# A minibinder for the Brevundimonas blue light sensor protein

The target is the blue light sensor protein from Brevundimonas.

Target sequence: MGRLHRVLYASTATATTDSLLGVATILGESQRNNAQRDLTGALVAHRGQFIQVIEGPEEAIDGLLERLGRDPRHRDIRVLDRVQVERRSFEAWSMASAKVTPSVAPLLDRVVDGLGACPKETIEALRVAVT

Starting binder sequence: SNEIHFLLQLERRSPANDRLMARSYEALRRRDVPGLKRAVQRFAAEGGLTGEEAQRHLAIWSQIIRELQQ

This is the structural model for those sequences.
Amino acid sequence: MGRLHRVLYASTATATTDSLLGVATILGESQRNNAQRDLTGALVAHRGQFIQVIEGPEEAIDGLLERLGRDPRHRDIRVLDRVQVERRSFEAWSMASAKVTPSVAPLLDRVVDGLGACPKETIEALRVAVT
Amino acid sequence: SNEIHFLLQLERRSPANDRLMARSYEALRRRDVPGLKRAVQRFAAEGGLTGEEAQRHLAIWSQIIRELQQ
């Protein structure tokens, strides 16, 4: 059985995500790809950036990060944390989307502002937001 | 941008709602406009949305369908 990893990363949406069709296409591809590769997680959009936590087999996480590096629809990919874990914290099927609440917004602001993310706190806040 | 935010958030997350939304994305991937219209209507009716949320969902997906047909 492969080792389970969790990655927290952020990216800036490009101009190709300015239309509703473009965004829906990316979301549909992400859900399909995650389901096929045993990836689960949560995503939140905040201040022009996507902030995501993804869990899955190490090899699937490696593939995800490689694909993100080649995808012109995302810029400024920043891997904020990556750890091996014993079990999933995001049991959702392929991708949950989180609502930005007053309790989670300050953590996301730190990510967007580049002020030294608090990965454990951010991941826990996203876990609570989608549970 | 509010529309983008709404697309990224599902107020009533559940296995059933995830399956309903997956039908919309699969129809979009196949460019199956009649199937997409049906899937979108079904989610609006069965996804546990308020009336306002359902109207917004339909409006957003109607715009996506218009873009797809151009």

Nothing here is measured: all structures and outcomes are computed predictions.

## Binder helices 1 and 2

The first mutant swaps Q to N at position 9, E to Q at position 11 and Y to L at position 25, and ties with the start by the score. Binder N9 lets go of target K99, and L25 keeps only target G28, whereas the tyrosine also covers A24, L27 and Q31. In the shifted pose, new hydrogen bonds from binder Q11 to target Q31 and binder H5 to the target's S97 backbone may compensate. The start remains the working design.

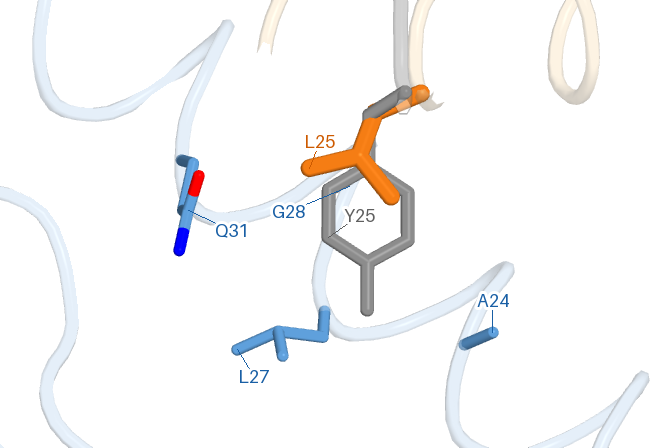
Y to L at position 25, with the old side chain gray, the new one orange and target A24, L27, G28 and Q31 blue. Throughout, dashed lines are the polar contacts of just the one model drawn; the text goes by what most predictions agree on, which may be fewer bonds.

With Q to V at position 9 and P to V at position 15, the binder underperforms in silico. The pose moves, and neither valine keeps its predecessor's contact, with target K99 and W93 respectively.

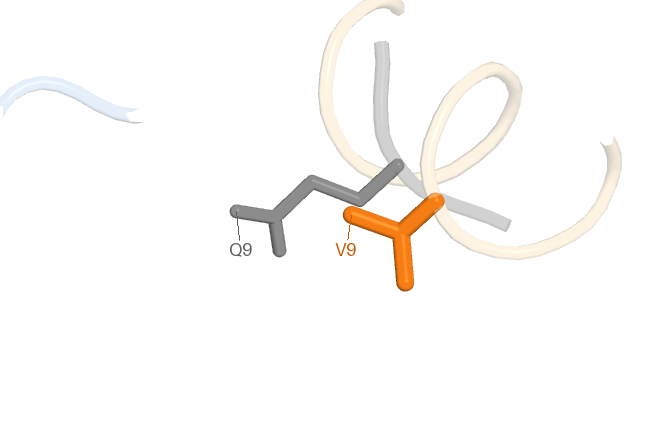
Q to V at position 9, with the old binder overlaid on the new pose and no target residue near enough to draw.

Swapping L to I at position 28 leaves the score essentially unchanged. Isoleucine keeps target L21 but loses A24. As the binder shifts, its R13 meets target W93 and its E67 hydrogen-bonds to target S19, perhaps offsetting the loss.

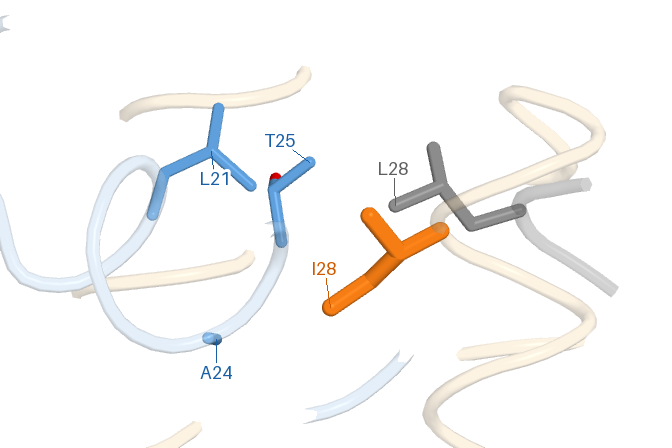
L to I at position 28, beside target L21, A24 and T25.

Q to M at position 9, alone, is inferior by the score. The pose shifts, and methionine gives up target K99 to merely graze S97. Asparagine also loses K99 in the mutant that ties, so polarity may matter more here than that contact.

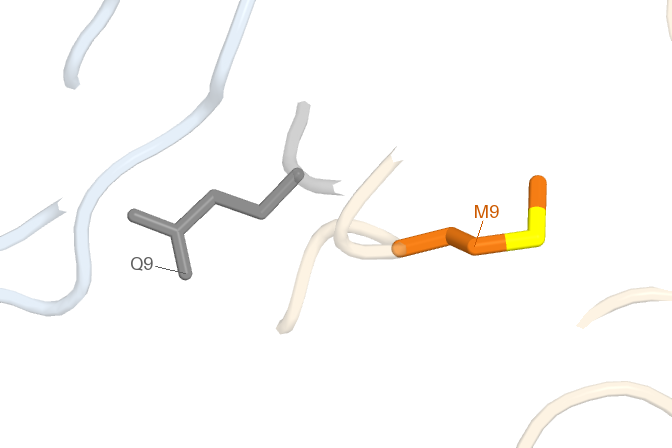
Q to M at position 9, with the old binder overlaid on the new pose and no target residue in range.

## Around target L20 to Q31 and A45

The next mutant combines E to F at position 3, D to F at position 18 and I to Y at position 64, and underperforms heavily in silico. In the working design, E3 and I64 rest on target L20, I64 also meets target L21, and D18 brushes target W93. The mutant cannot be placed reliably, possibly because the rings crowd these sites.

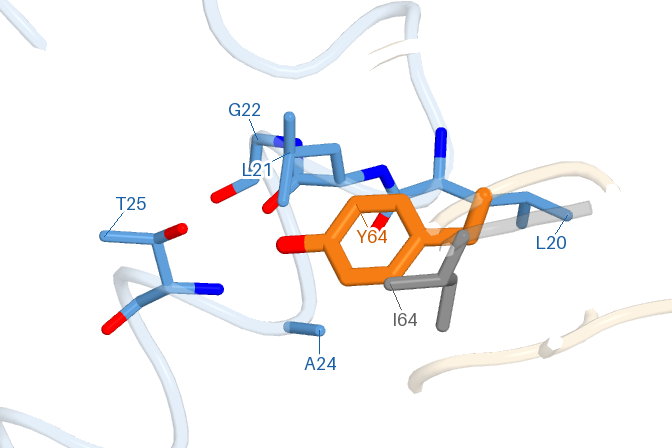
I to Y at position 64, overlaid on the earlier pose near target L20, L21 and A24.

Y to F at position 25 with W to R at position 61 is far inferior by the score. No dependable complex emerges. Binder Y25 loses only its hydroxyl, while W61, which just reaches target A24, gives way to a charge that might disturb the binder's own packing.

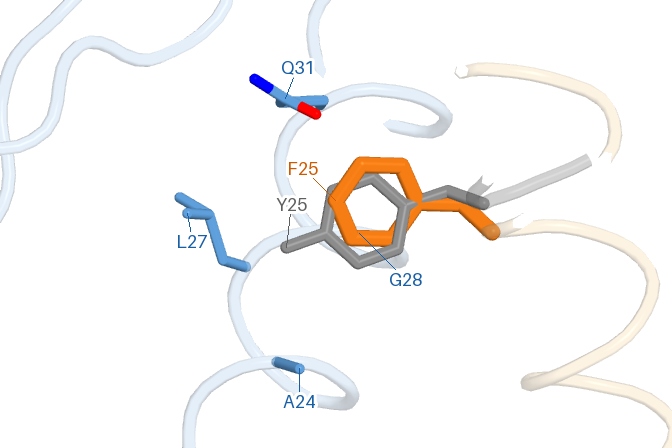
Y to F at position 25, facing target A24, L27, G28 and Q31.

Pairing I to V at position 4 with Q to L at position 9 underperforms in silico. In a shifted pose, the shorter V4 leaves target V23 and only skims A45. Binder L9 loses target K99, again suggesting that hydrophobic residues suit this position poorly.

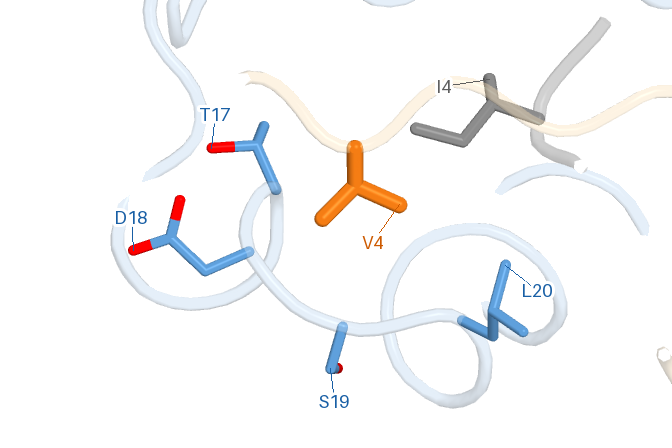
I to V at position 4, with the old binder overlaid on the new pose near target T17, D18, S19 and L20.

H to Y at position 5, R to Q at position 13 and L to V at position 68 give a mutant greatly inferior by the score. Its placement is uncertain. The original residues only brush the target, H5 at A45, R13 at M95 and A96, and L68 at L21, so the contacts do not explain the drop.

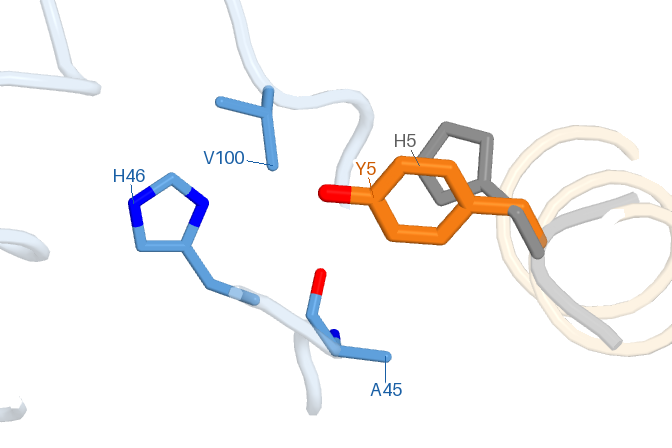
H to Y at position 5, overlaid on the earlier pose near target A45, H46 and V100.

The score holds about level with D to S at position 18, Y to F at position 25 and I to V at position 64. Although the pose shifts, binder S18 still grazes target W93, F25 retains target A24 and G28, and V64 retains target L20 and L21. Tolerance of F25 here points to R61 as the likelier problem in the earlier pair.

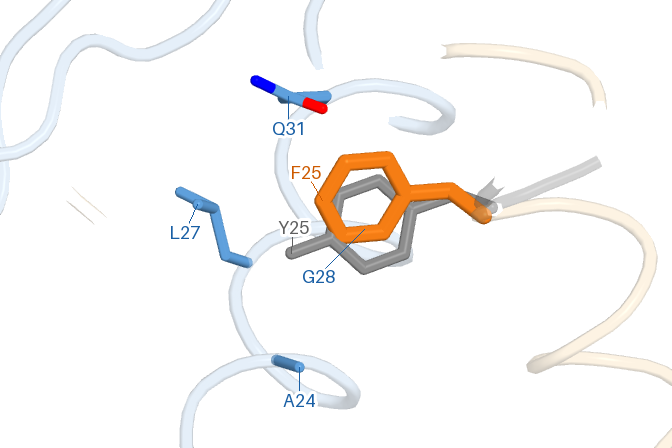
Y to F at position 25, with target A24, L27, G28 and Q31.

## Binder helix 4 and target L20 and L21

Swapping L to D at position 28, Q to Y at position 63 and I to V at position 64 underperforms severely in silico. The prediction settles on no clear arrangement. Binder L28 ordinarily lies against target L21 and A24, and Q63 against target L20. Since V64 can be tolerated, a charge or a bulky ring on this hydrophobic patch is the more plausible cause.

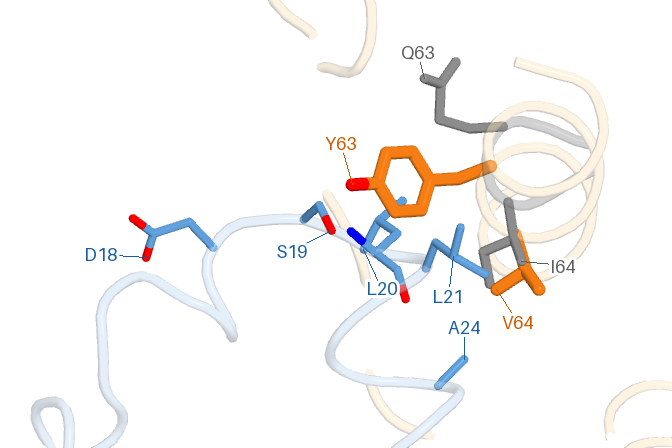
Q to Y at position 63 and I to V at position 64, overlaid on the earlier pose near target L20, L21 and A24.

By itself, I to N at position 64 is far inferior by the score. Isoleucine covers target L20 and L21, whereas the similarly sized but polar asparagine leaves no reliable pose. These leucines appear to need a hydrophobic partner.

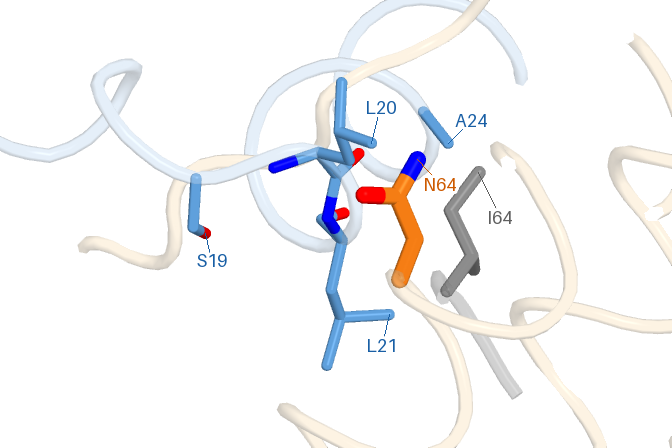
I to N at position 64, overlaid on the earlier pose near target S19, L20, L21 and A24.

## The target helix and the A92 to V100 loop

I to L at position 4 with D to K at position 18 outperforms the working design in silico and replaces it. Where binder I4 meets only target V23, L4 spans L20, V23, A24 and L27, suggesting that leucine's shape better fits this hydrophobic face. With a shift in pose, binder K18 and H5 hydrogen-bond to the target backbone at A92 and S97 respectively, and binder L8 trades target L27 for W93. Neither swap can be credited alone.

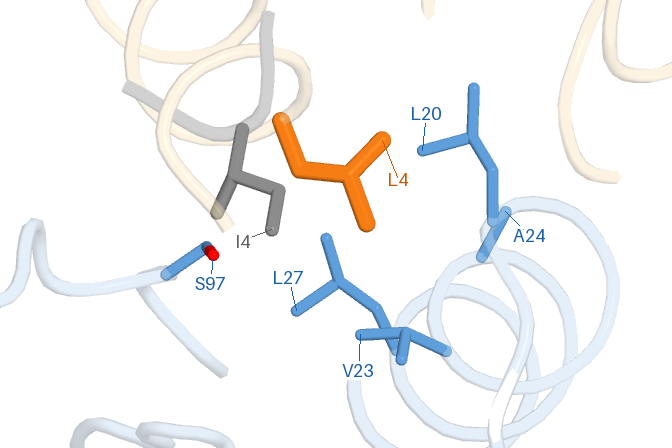
I to L at position 4, with the old binder overlaid on the new pose near target L20, V23, A24 and L27.

A mutant with K to V at position 18, L to Y at position 28 and E to V at position 67 underperforms badly in silico. It has no trustworthy pose. Valine side chains cannot reproduce the hydrogen bonds from binder K18 to target A92, or from E67 to target S19 and the L21 backbone. Tyrosine may also be too large against target A24.

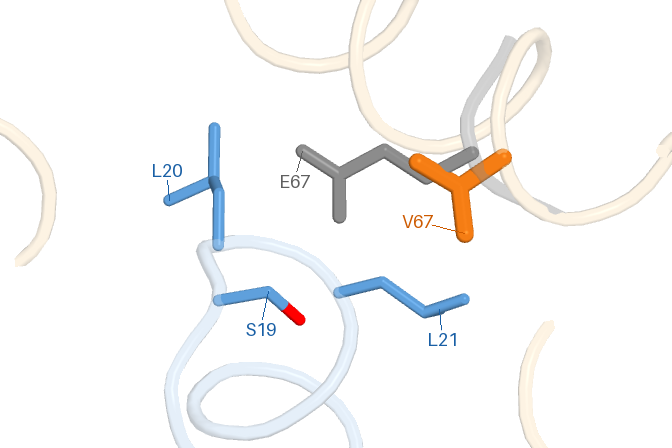
E to V at position 67, overlaid on the earlier pose near target S19, L20 and L21.

The single swap L to T at position 8 is superior by the score and joins the working design. Threonine keeps leucine's contacts with target W93 and A96 and adds a hydrogen bond to the S97 backbone, so a small polar residue seems to suit this loop. Elsewhere, binder E11 gains a hydrogen bond to target Q31, and I64 reaches target A24.

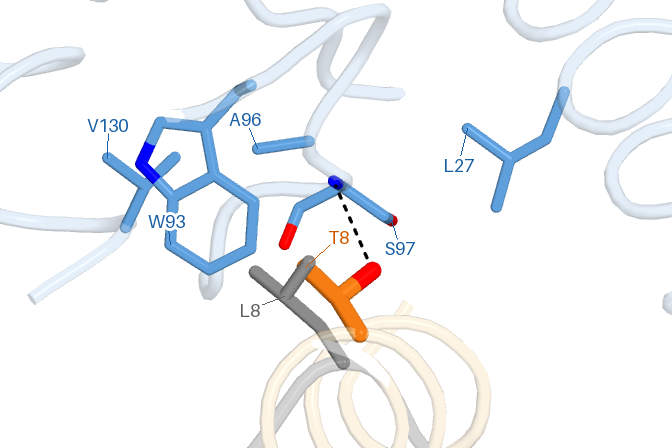
L to T at position 8, among target L27, W93, A96 and S97.

Together, E to T at position 11, E to Q at position 26 and I to W at position 64 are greatly inferior by the score. The complex becomes uncertain. Threonine may be too short to reach target Q31, and tryptophan may overfill the site at target L20, L21 and A24. Binder E26 has only a glancing contact with target R32 to lose.

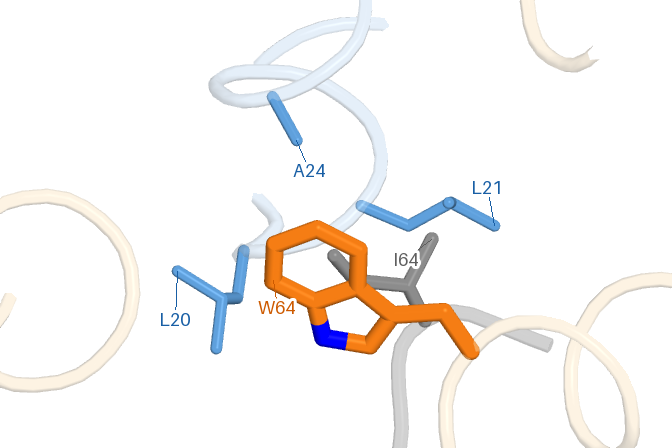
I to W at position 64, against target L20, L21 and A24.

The binder underperforms in silico with L to I at position 4 and Y to L at position 25. Its I4 loses target L27 while picking up S97, and L25 loses target A24. Thinner coverage of the target helix is a likely reason.

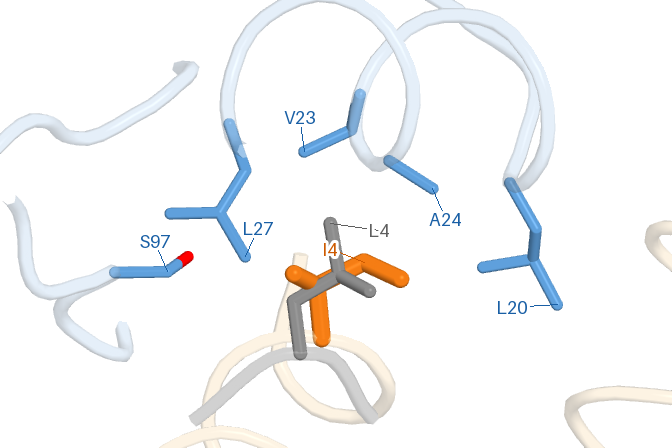
L to I at position 4, with target L20, V23, A24, L27 and S97.

H to L at position 5, K to M at position 18 and I to V at position 64 prove far inferior by the score. Binder L5 keeps target K99 but loses A98, V130 and the S97 hydrogen bond. Binder M18 loses target A92, V64 loses target A24, and E11 releases target Q31. The missing hydrogen bonds probably weigh most, given the earlier tolerance of V64.

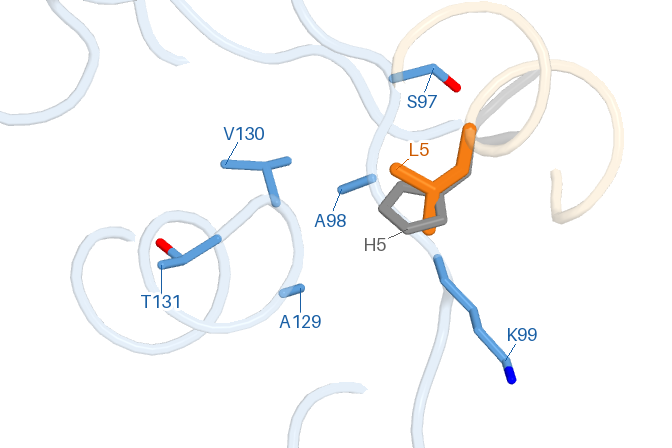
H to L at position 5, near target S97, A98, K99 and V130.

With E to Q at position 11, R to Y at position 12 and G to A at position 47, the mutant outperforms the working design in silico, and all three swaps are kept. Binder R12 rests on target W93, whereas Y12 covers both A92 and W93 and hydrogen-bonds to the S94 and M95 backbone. Binder Q11 keeps the bond to target Q31, and A47, in a loop, makes no lasting contact. Binder Q9 gains a bond to the target's T131 backbone, while T8 loses target W93 and K18 its bond to target A92. Tyrosine may drive the gain, but it is never tested alone.

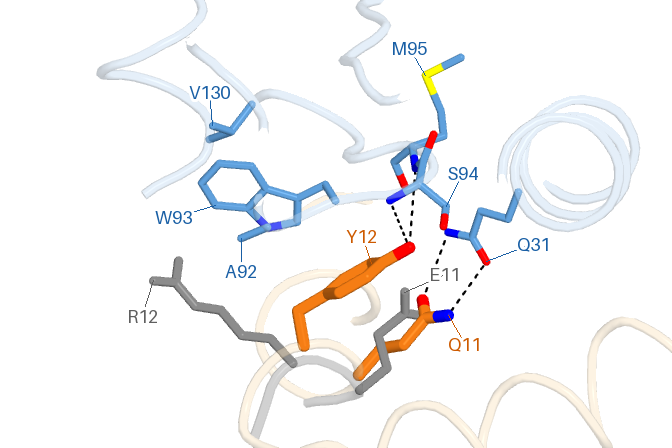
R to Y at position 12 and E to Q at position 11, with target Q31 and A92 to M95.

## The whole interface

That mutant is the best overall, far superior to the start by the score, with a confidently predicted interface. It carries L4, T8, Q11, Y12, K18 and A47.

Final binder sequence: SNELHFLTQLQYRSPANKRLMARSYEALRRRDVPGLKRAVQRFAAEAGLTGEEAQRHLAIWSQIIRELQQ

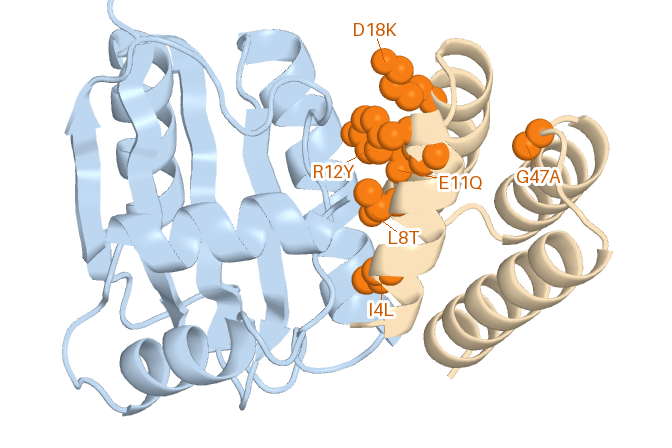
The final complex, with the target pale blue, the binder pale orange and side chains that differ from the start as orange spheres.

On the target helix, the predictions favor moderately sized hydrophobic binder residues: leucine at position 4 across target L20 to L27, leucine or isoleucine at 28, and isoleucine at 64 on target L20 and L21, where valine can be tolerated. Around these, they favor an aromatic residue at 25, glutamate at 67 for the target's L21 backbone, and glutamine or glutamate at 11 for target Q31.

Along the target loop, they favor side chains that both pack and hydrogen-bond to the backbone, namely binder H5, T8 and Y12, with a polar residue at position 9.

The clearest things to avoid in the predictions are a polar residue at 64 and a hydrophobic one at 9. Large rings at 64, charge or bulk at 28, and loss of hydrogen bonding at 5 or 67 also look unfavorable, though that evidence comes only from combined swaps.